# Design review: a minibinder for intraflagellar transport protein 172 homolog

The target was intraflagellar transport protein 172 homolog from Euteleosteomorpha, possibly a single domain of it.

Target sequence: MAALDMYAERGQWEKCLETASKQNFKILQKYVALYATHLIKEEDAPKALQLYVQHGAPPNPQNFNIYKRLFLDLINLPETDGPESYRMWADLRNFLLQLVNHRRVHFTADKNTMSLL

Starting binder sequence: DDEEEEEEEKEESEEEMEEIADAFMEILEEFDDGDFTKDELIDAILGIFDLFEKARKKLDEEDVDILYFLAPAFLLLAVDVYLESRRRRRRRRR

Co-folded model of the target and the binder:
């Protein structure tokens, strides 16, 4: 925990997440949420979205305020109407599908749903 | 007295659920307009999150759990309707 907080304070997020993933899933989710929040505050919403899609979006109520900001930031990007926006829209749909499919019963359904995009 | 108070709370809770359901249906009706613009998508997203917050404050924890699945479902629907509407507009120009 102290090493993870040190990596996060230094901006070494990739080492932070790599180290957290070796400890356990709950610790990884904590630092994924911290990194995603940091990215959103730095106006890098597309990277935050990719992070959530890669590691799973926590369905906790406290995260829904930051999800609102994420969606609005993504949709207000001027390039969302262009052809390169397809990846962002696909990632956004995958993120929403993960939230919808977060019943306590089926995490593996997320991966099957992602393949249908 | 206890039954009357409990019956009153039940009726009040049912009215709040009906208000929430009506608000969601109003958002859904906007999805049926056919020409769904990006500004309308933004308004729908704001409405869905606002409705989620209001419903979360009014409902019991059991009822609130279903909102954590419904709100993303409505957001997904809004995105899909917008993308389909955008695709139809691009085909009309061709």

All structures and outcomes described here were computed, and none was measured in an experiment.

## Step 1: Y to E at position 68, L to Y at 75, V to E at 79, Y to N at 82

Predicted affinity fell sharply after these substitutions, relative to the starting design, which remained the baseline. On binder helix 3, Y68 had rested on target P61 and F64, L75 on target F71 and L96, and V79 and Y82 on target W89. The variant could not be placed reliably, plausibly because polar groups now faced these hydrophobic surfaces.

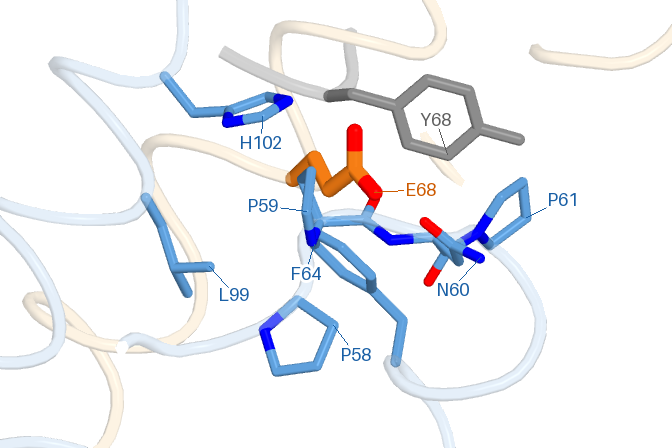
Y to E at position 68, overlaid on the baseline pose near target P61 and F64, with the old side chain gray, the new one orange and target residues blue. In every panel, a dashed line is a polar contact in that particular model; a bond that most other predictions lack is treated as absent in the text.

## Step 2: L to V at position 46, F to A at 69, A to V at 73, L to V at 76

Modelled binding strength seemed level with the baseline, which was retained. On binder helix 2, V46 still touched target L72. On helix 3, A69 gave up target V100 while V73 engaged it, and the shorter V76 lost target R93. Gains and losses may have cancelled.

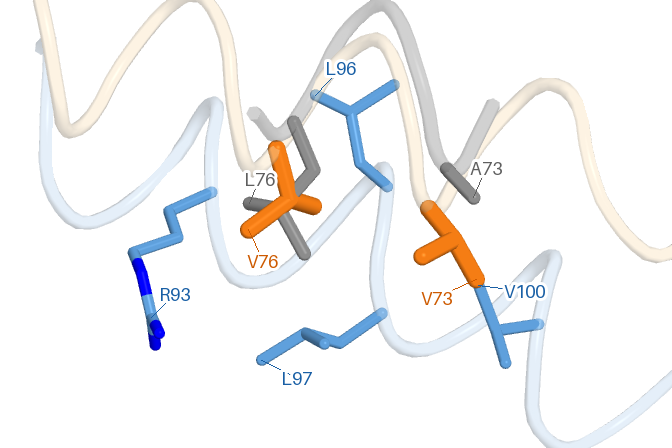
L to V at position 76 and A to V at 73, with target R93, L96, L97 and V100.

## Step 3: F to I at position 49, Y to F at 68

This pair appeared to leave predicted affinity lower, and was dropped. Binder I49, on helix 2, kept target K68 but lost target F71. Binder F68, lacking the hydroxyl, stayed on target P61 and F64 and added N60. Farther away, binder R86 lost its polar links to target T80 and D81. Neither substitution could be blamed alone.

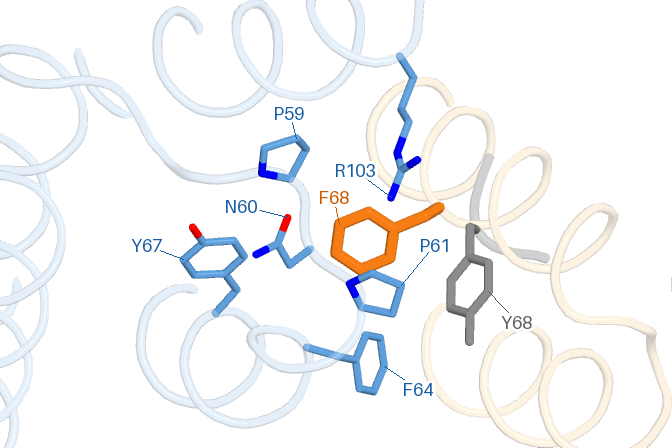
Y to F at position 68, with target N60, P61 and F64.

## Step 4: L to K at position 46, E to I at 53, F to L at 69, L to A at 83

Computed affinity came out far behind the baseline, and no dependable pose emerged. Binder L46 had contacted target L72, F69 target V100 and R103, and L83 target W89, while binder E53 only grazed target N65. Removing the leucine beside the tryptophan was one possible cause among several.

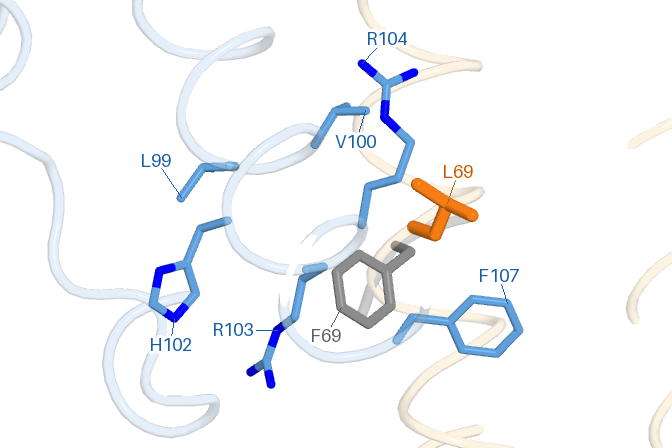
F to L at position 69, with target V100, R103 and F107.

## Step 5: L to W at position 76, V to W at 79

The two tryptophans were predicted to be a major setback. In the middle of binder helix 3, L76 had fitted against target R93, L96 and L97, and V79 against target W89. The large rings may have been too bulky here, although the variant's pose was too uncertain to show this.

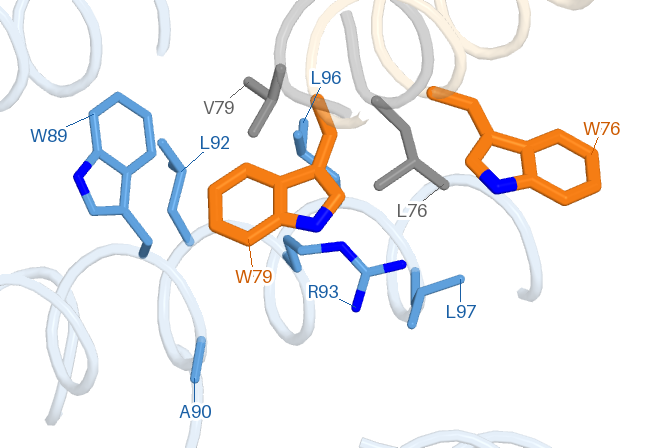
L to W at position 76 and V to W at 79, overlaid on the baseline pose near target W89, R93 and L96.

## Step 6: K to E at position 38, F to I at 49

Predicted affinity increased, and this variant became the baseline. On binder helix 2, K38 had hydrogen-bonded to target T80 and the I75 backbone. In a shifted pose, E38 hydrogen-bonded to target S85 and W89, despite the like charges of target E79 and D81 nearby. Binder I42 and I45 also gathered on target W89, and I49 reached target K68, F71 and L72. Since I49 also featured in step 3, the glutamate seemed the likelier contributor, though it was never tested alone.

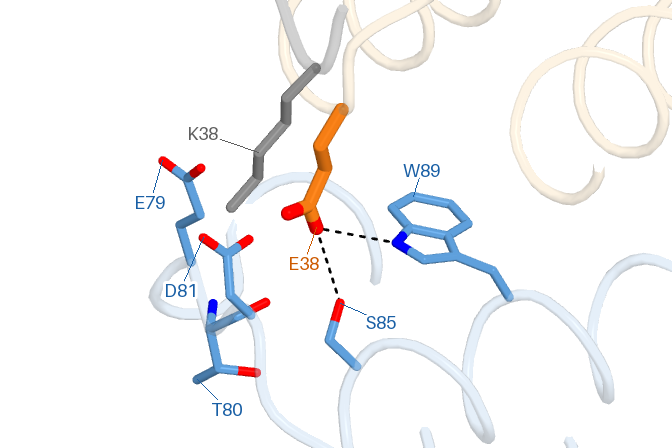
K to E at position 38, with the old binder overlaid on the new pose near target E79, D81, S85 and W89.

## Step 7: I to K at position 42, L to R at 46, F to N at 69, R to A at 90

Modelled binding seemed stronger than for the baseline, and all four substitutions were carried forward. On binder helix 2, K42 preserved packing against target I75 and W89, while R46 kept target I75 and added a hydrogen bond to N76. Such long side chains can pack with their stems while leaving their charges exposed. Binder N69 gave up the phenylalanine's contacts with target V100 and R104 but hydrogen-bonded to R103. Binder position 90 had no stable partner before or after. The new hydrogen bonds may have supplied the gain.

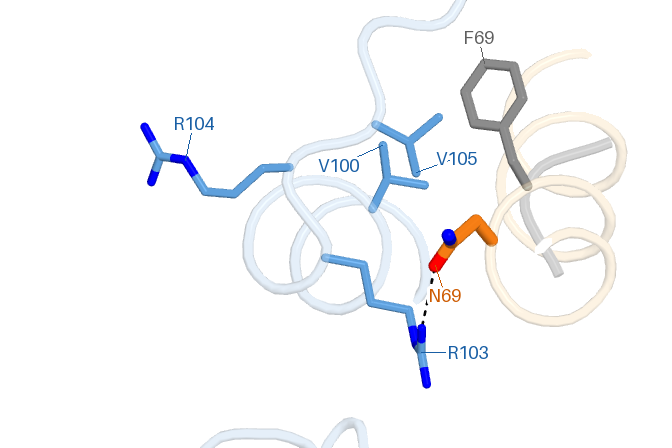
F to N at position 69, with target V100, R103, R104 and V105.

## Step 8: M to I at position 17, L to F at 83

These substitutions appeared to leave predicted affinity where it was, so the baseline stood. I17, on binder helix 1, only brushed target T113. Binder F83 kept the leucine's contacts with target Y86, W89 and R93 and added A90, suggesting room for a larger hydrophobic group.

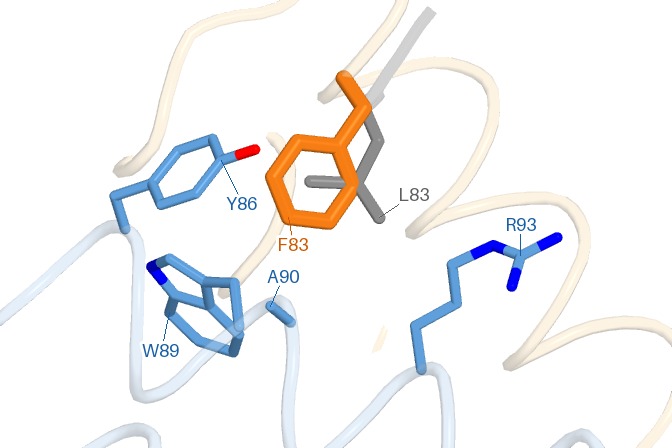
L to F at position 83, with target Y86, W89, A90 and R93.

## Step 9: E to N at position 38, A to V at 73

Computed affinity came out even with the baseline, and the pair was not adopted. Binder N38 left target W89 to hydrogen-bond with target T80, while binder position 73 exchanged target F107 for V100. Relief of repulsion near target D81 may have offset the lost tryptophan contacts.

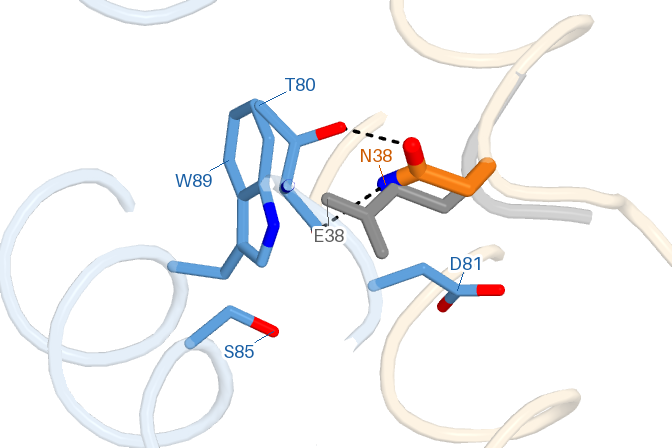
E to N at position 38, with target T80, D81, S85 and W89.

## Step 10: K to R at position 42, L to H at 83

By prediction, this pair was likely a setback. Binder R42 kept its packing and added hydrogen bonds to the backbone of target I75 and L77. Binder H83 traded target R93 for A90, and nearby binder R86 and R87 lost contacts. The more polar histidine may have cost more than the arginine offered.

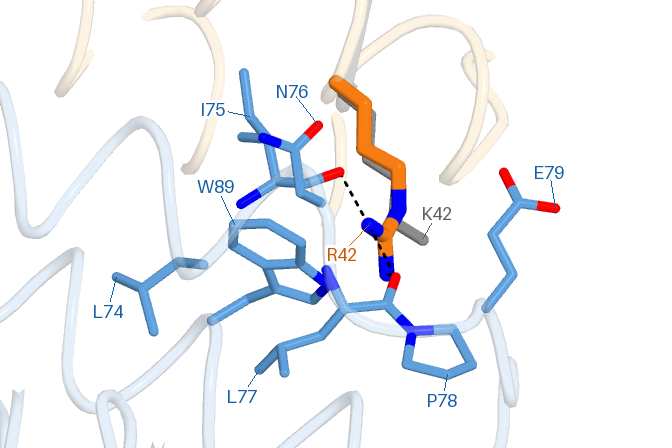
K to R at position 42, with target I75, L77, E79 and W89.

## Step 11: E to M at position 38, K to V at 42, F to T at 52, L to E at 75

Expected affinity decreased steeply from the baseline, and no reliable pose was found. Binder E38 and K42 had both engaged target W89, and F52 had touched target F64. Placing a charge where binder L75 had met target F71 and L96 looked especially costly, but its effect was not isolated.

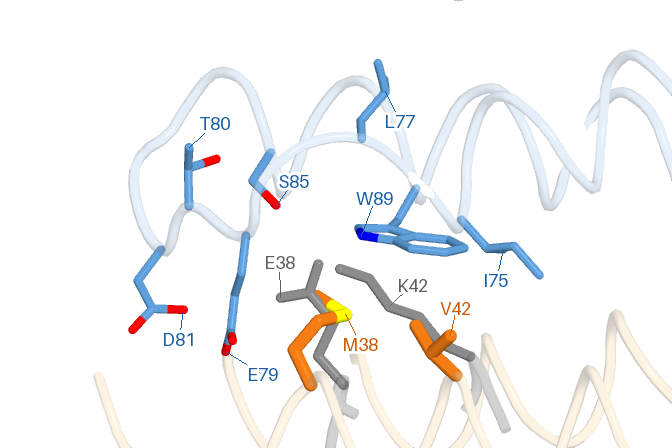
E to M at position 38 and K to V at 42, with target I75, E79 and W89.

## Step 12: E to N at position 53, F to V at 74

Predicted binding strength seemed higher, making this the new baseline. On binder helix 2, the salt bridge from E53 to target K68 became a hydrogen bond from N53. Position 74, on binder helix 3, had no lasting target contact in either form. Elsewhere, binder F52 gained target K68 and binder P72 gained target L99. The substituted residues' own contacts did not explain the improvement.

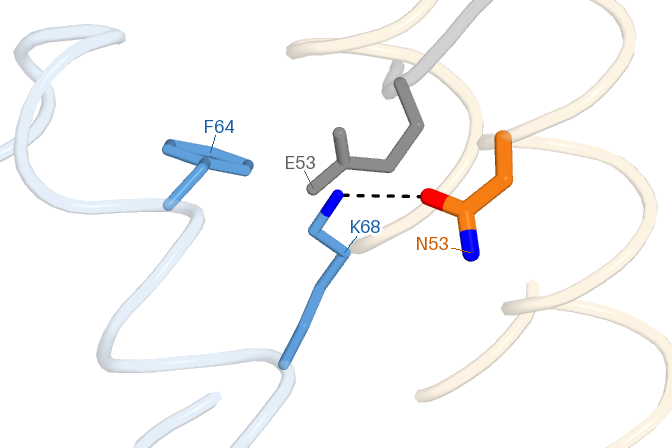
E to N at position 53, with target F64 and K68.

## Step 13: L to Q at position 83, R to P at 86

The pair appeared to leave modelled affinity far below the baseline. Binder Q83 kept target W89 but lost Y86 and R93. Late in binder helix 3, R86 had hydrogen-bonded to target S85 and the backbone of loop residues D81 and G82. Proline made none of these bonds and may also have distorted the helix.

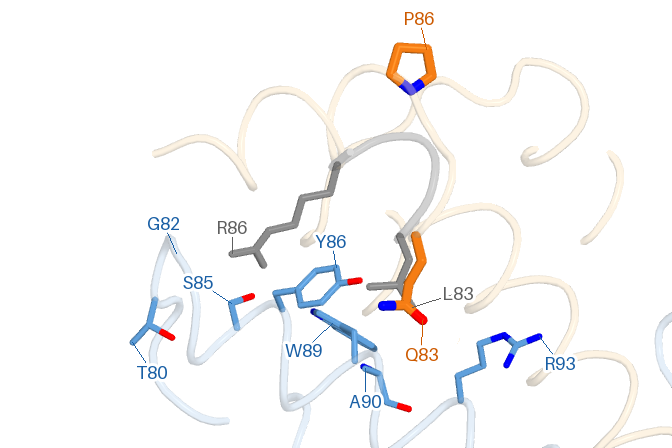
L to Q at position 83 and R to P at 86, with target G82, S85, Y86, W89 and R93.

## Step 14: Y to F at position 68, V to I at 79

Predicted affinity finished far behind the baseline. Binder F68 added target P59 and N60 to its partners, and binder I79 exchanged target R93 for W89 while keeping L92. Binder D65 lost its backbone hydrogen bond to target R103. These modest changes hardly explained so large a drop, although F68 had also accompanied the loss in step 3.

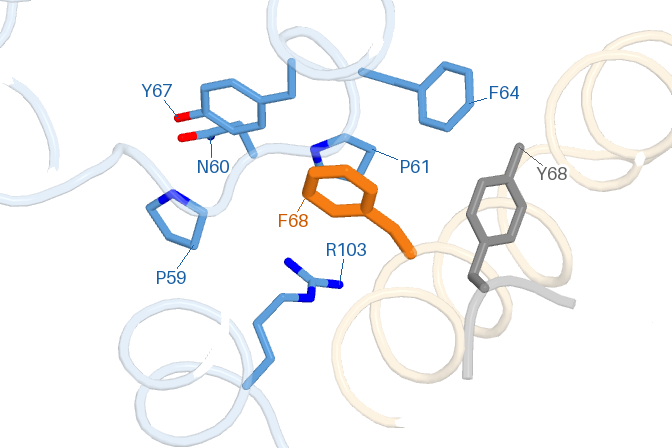
Y to F at position 68, with target P59, N60, P61, F64 and R103.

## Step 15: D to T at position 65, L to M at 75

The computed result was likely a wash, and the baseline was kept. On binder helix 3, T65 gave up the aspartate's salt bridge and backbone hydrogen bond to target R103, but also removed a like charge near target D110, perhaps an even trade. Binder M75, flexible and nonpolar, covered target F71 and L96 as leucine had.

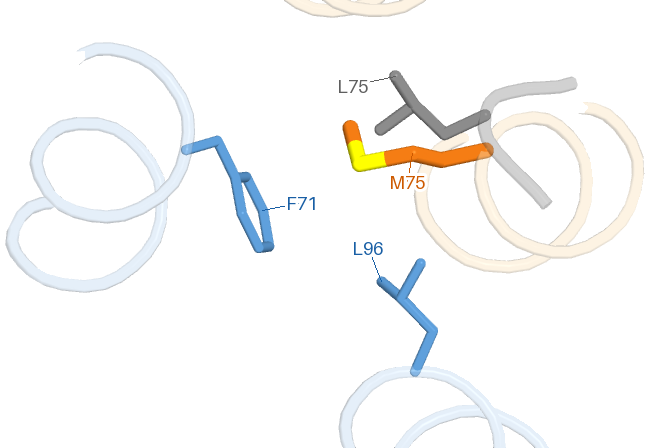
L to M at position 75, with target F71 and L96.

## Step 16: M to Y at position 17, D to T at 65

Predicted affinity decreased relative to the baseline. Binder T65 again lost target R103, while binder position 17 had no stable target contact before or after. Because T65 had been tolerated in step 15, either Y17 acted indirectly or M75 may have compensated earlier. The contacts did not settle this.

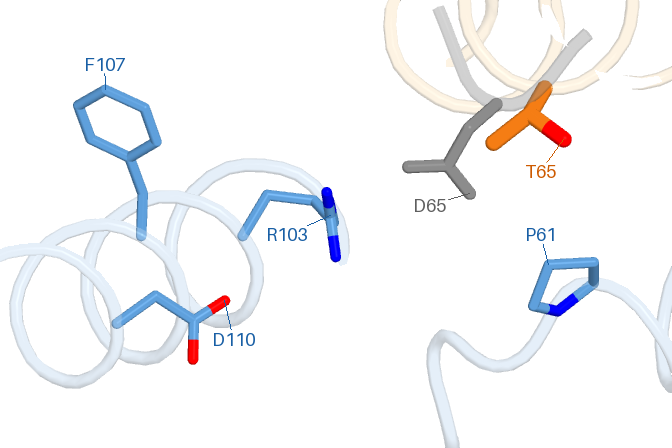
D to T at position 65, with target P61, R103, F107 and D110.

## Step 17: E to P at position 38, F to W at 52, A to V at 73, L to I at 83

Modelled binding seemed much weaker than for the baseline. Binder P38 and K42 both came away from target W89, and binder I83 lost target Y86. Binder W52 gained target F64 and V73 settled on target V100, apparently too little to offset the losses around the target tryptophan.

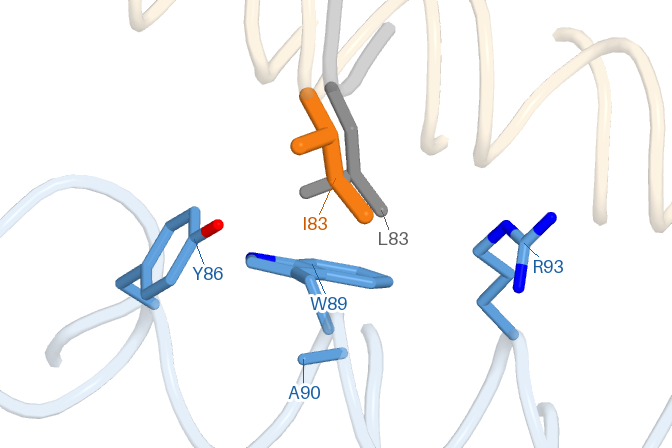
L to I at position 83, with target Y86, W89, A90 and R93.

## Step 18: L to V at position 41, Y to S at 68, L to M at 76, Y to M at 82

These substitutions appeared to leave predicted affinity far lower. On binder helix 2, the shorter V41 no longer reached target W89, and E38 lost it too. Binder S68 kept target F64 but not P61. Both methionines preserved their predecessors' contacts, so the two shortened side chains were the more plausible causes.

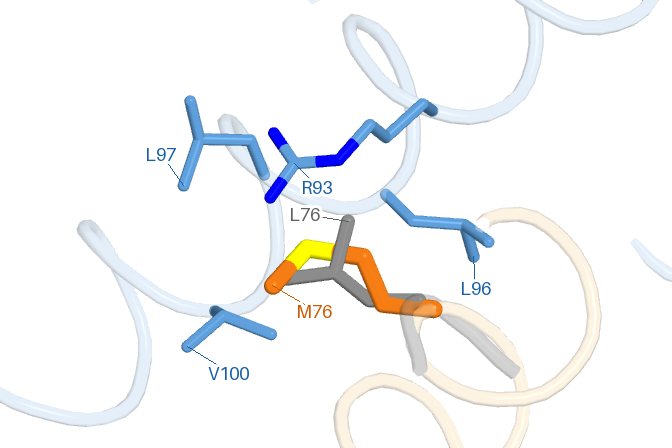
L to M at position 76, with target R93, L96, L97 and V100.

## Step 19: L to S at position 70, V to L at 81

Computed affinity came out behind the baseline, which stayed in place. Neither position on binder helix 3 had held a stable target contact, and afterwards only S70 grazed target V105 and L117. The effect may have been indirect, as binder D65 lost its backbone bond to target R103 and binder N69 left target F107.

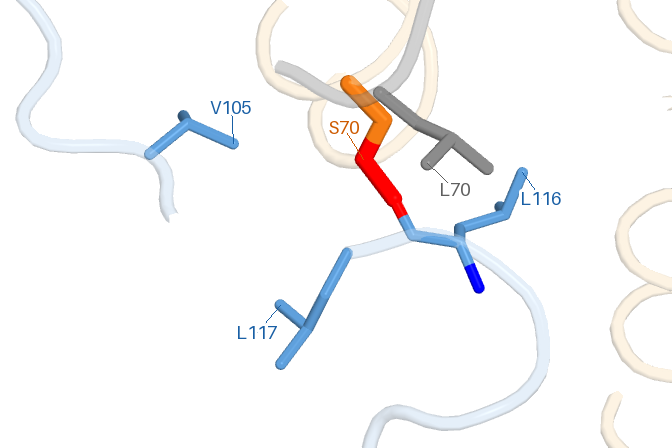
L to S at position 70, with the old binder overlaid on the new pose near target V105, L116 and L117.

## The final design

The best design was the step 12 variant, which also carried the substitutions from steps 6 and 7. It was predicted to bind far better than the start, with a confidently modelled interface.

Final binder sequence: DDEEEEEEEKEESEEEMEEIADAFMEILEEFDDGDFTEDELKDAIRGIIDLFNKARKKLDEEDVDILYNLAPAVLLLAVDVYLESRRRRARRRR

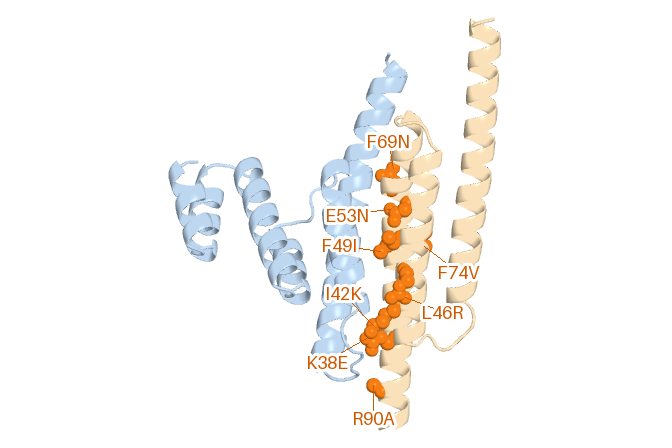
The final complex, with the target pale blue, the binder pale orange and side chains that differ from the start as orange spheres.

## What the predictions favored

The predictions favored a largely hydrophobic face across binder helices 2 and 3. Binder L41, I45, Y82 and L83 surrounded target W89, binder I49 and L75 covered target F71, and binder L76 and V79 lay along target L92, R93, L96 and L97. Medium-sized nonpolar side chains suited most of this core, with M at 75 and F at 83 tolerated in combination. Tyrosine remained the choice at binder position 68, against target P61 and F64, since every variant replacing it fell behind.

Around the core, they favored polar side chains able to pack or hydrogen-bond: binder E38 at target W89, K42 and R46 over target I75, N53 at target K68, and N69 at target R103. Binder D80 paired with target R93, and binder R86 held the target loop at D81 and G82.

They disfavored variants with acidic residues at binder positions 75 or 79, paired tryptophans at 76 and 79, small or polar residues at 83, a shortened side chain at 41, or proline at 38 or 86. Every step combined substitutions, so each preference for a single position remained an inference.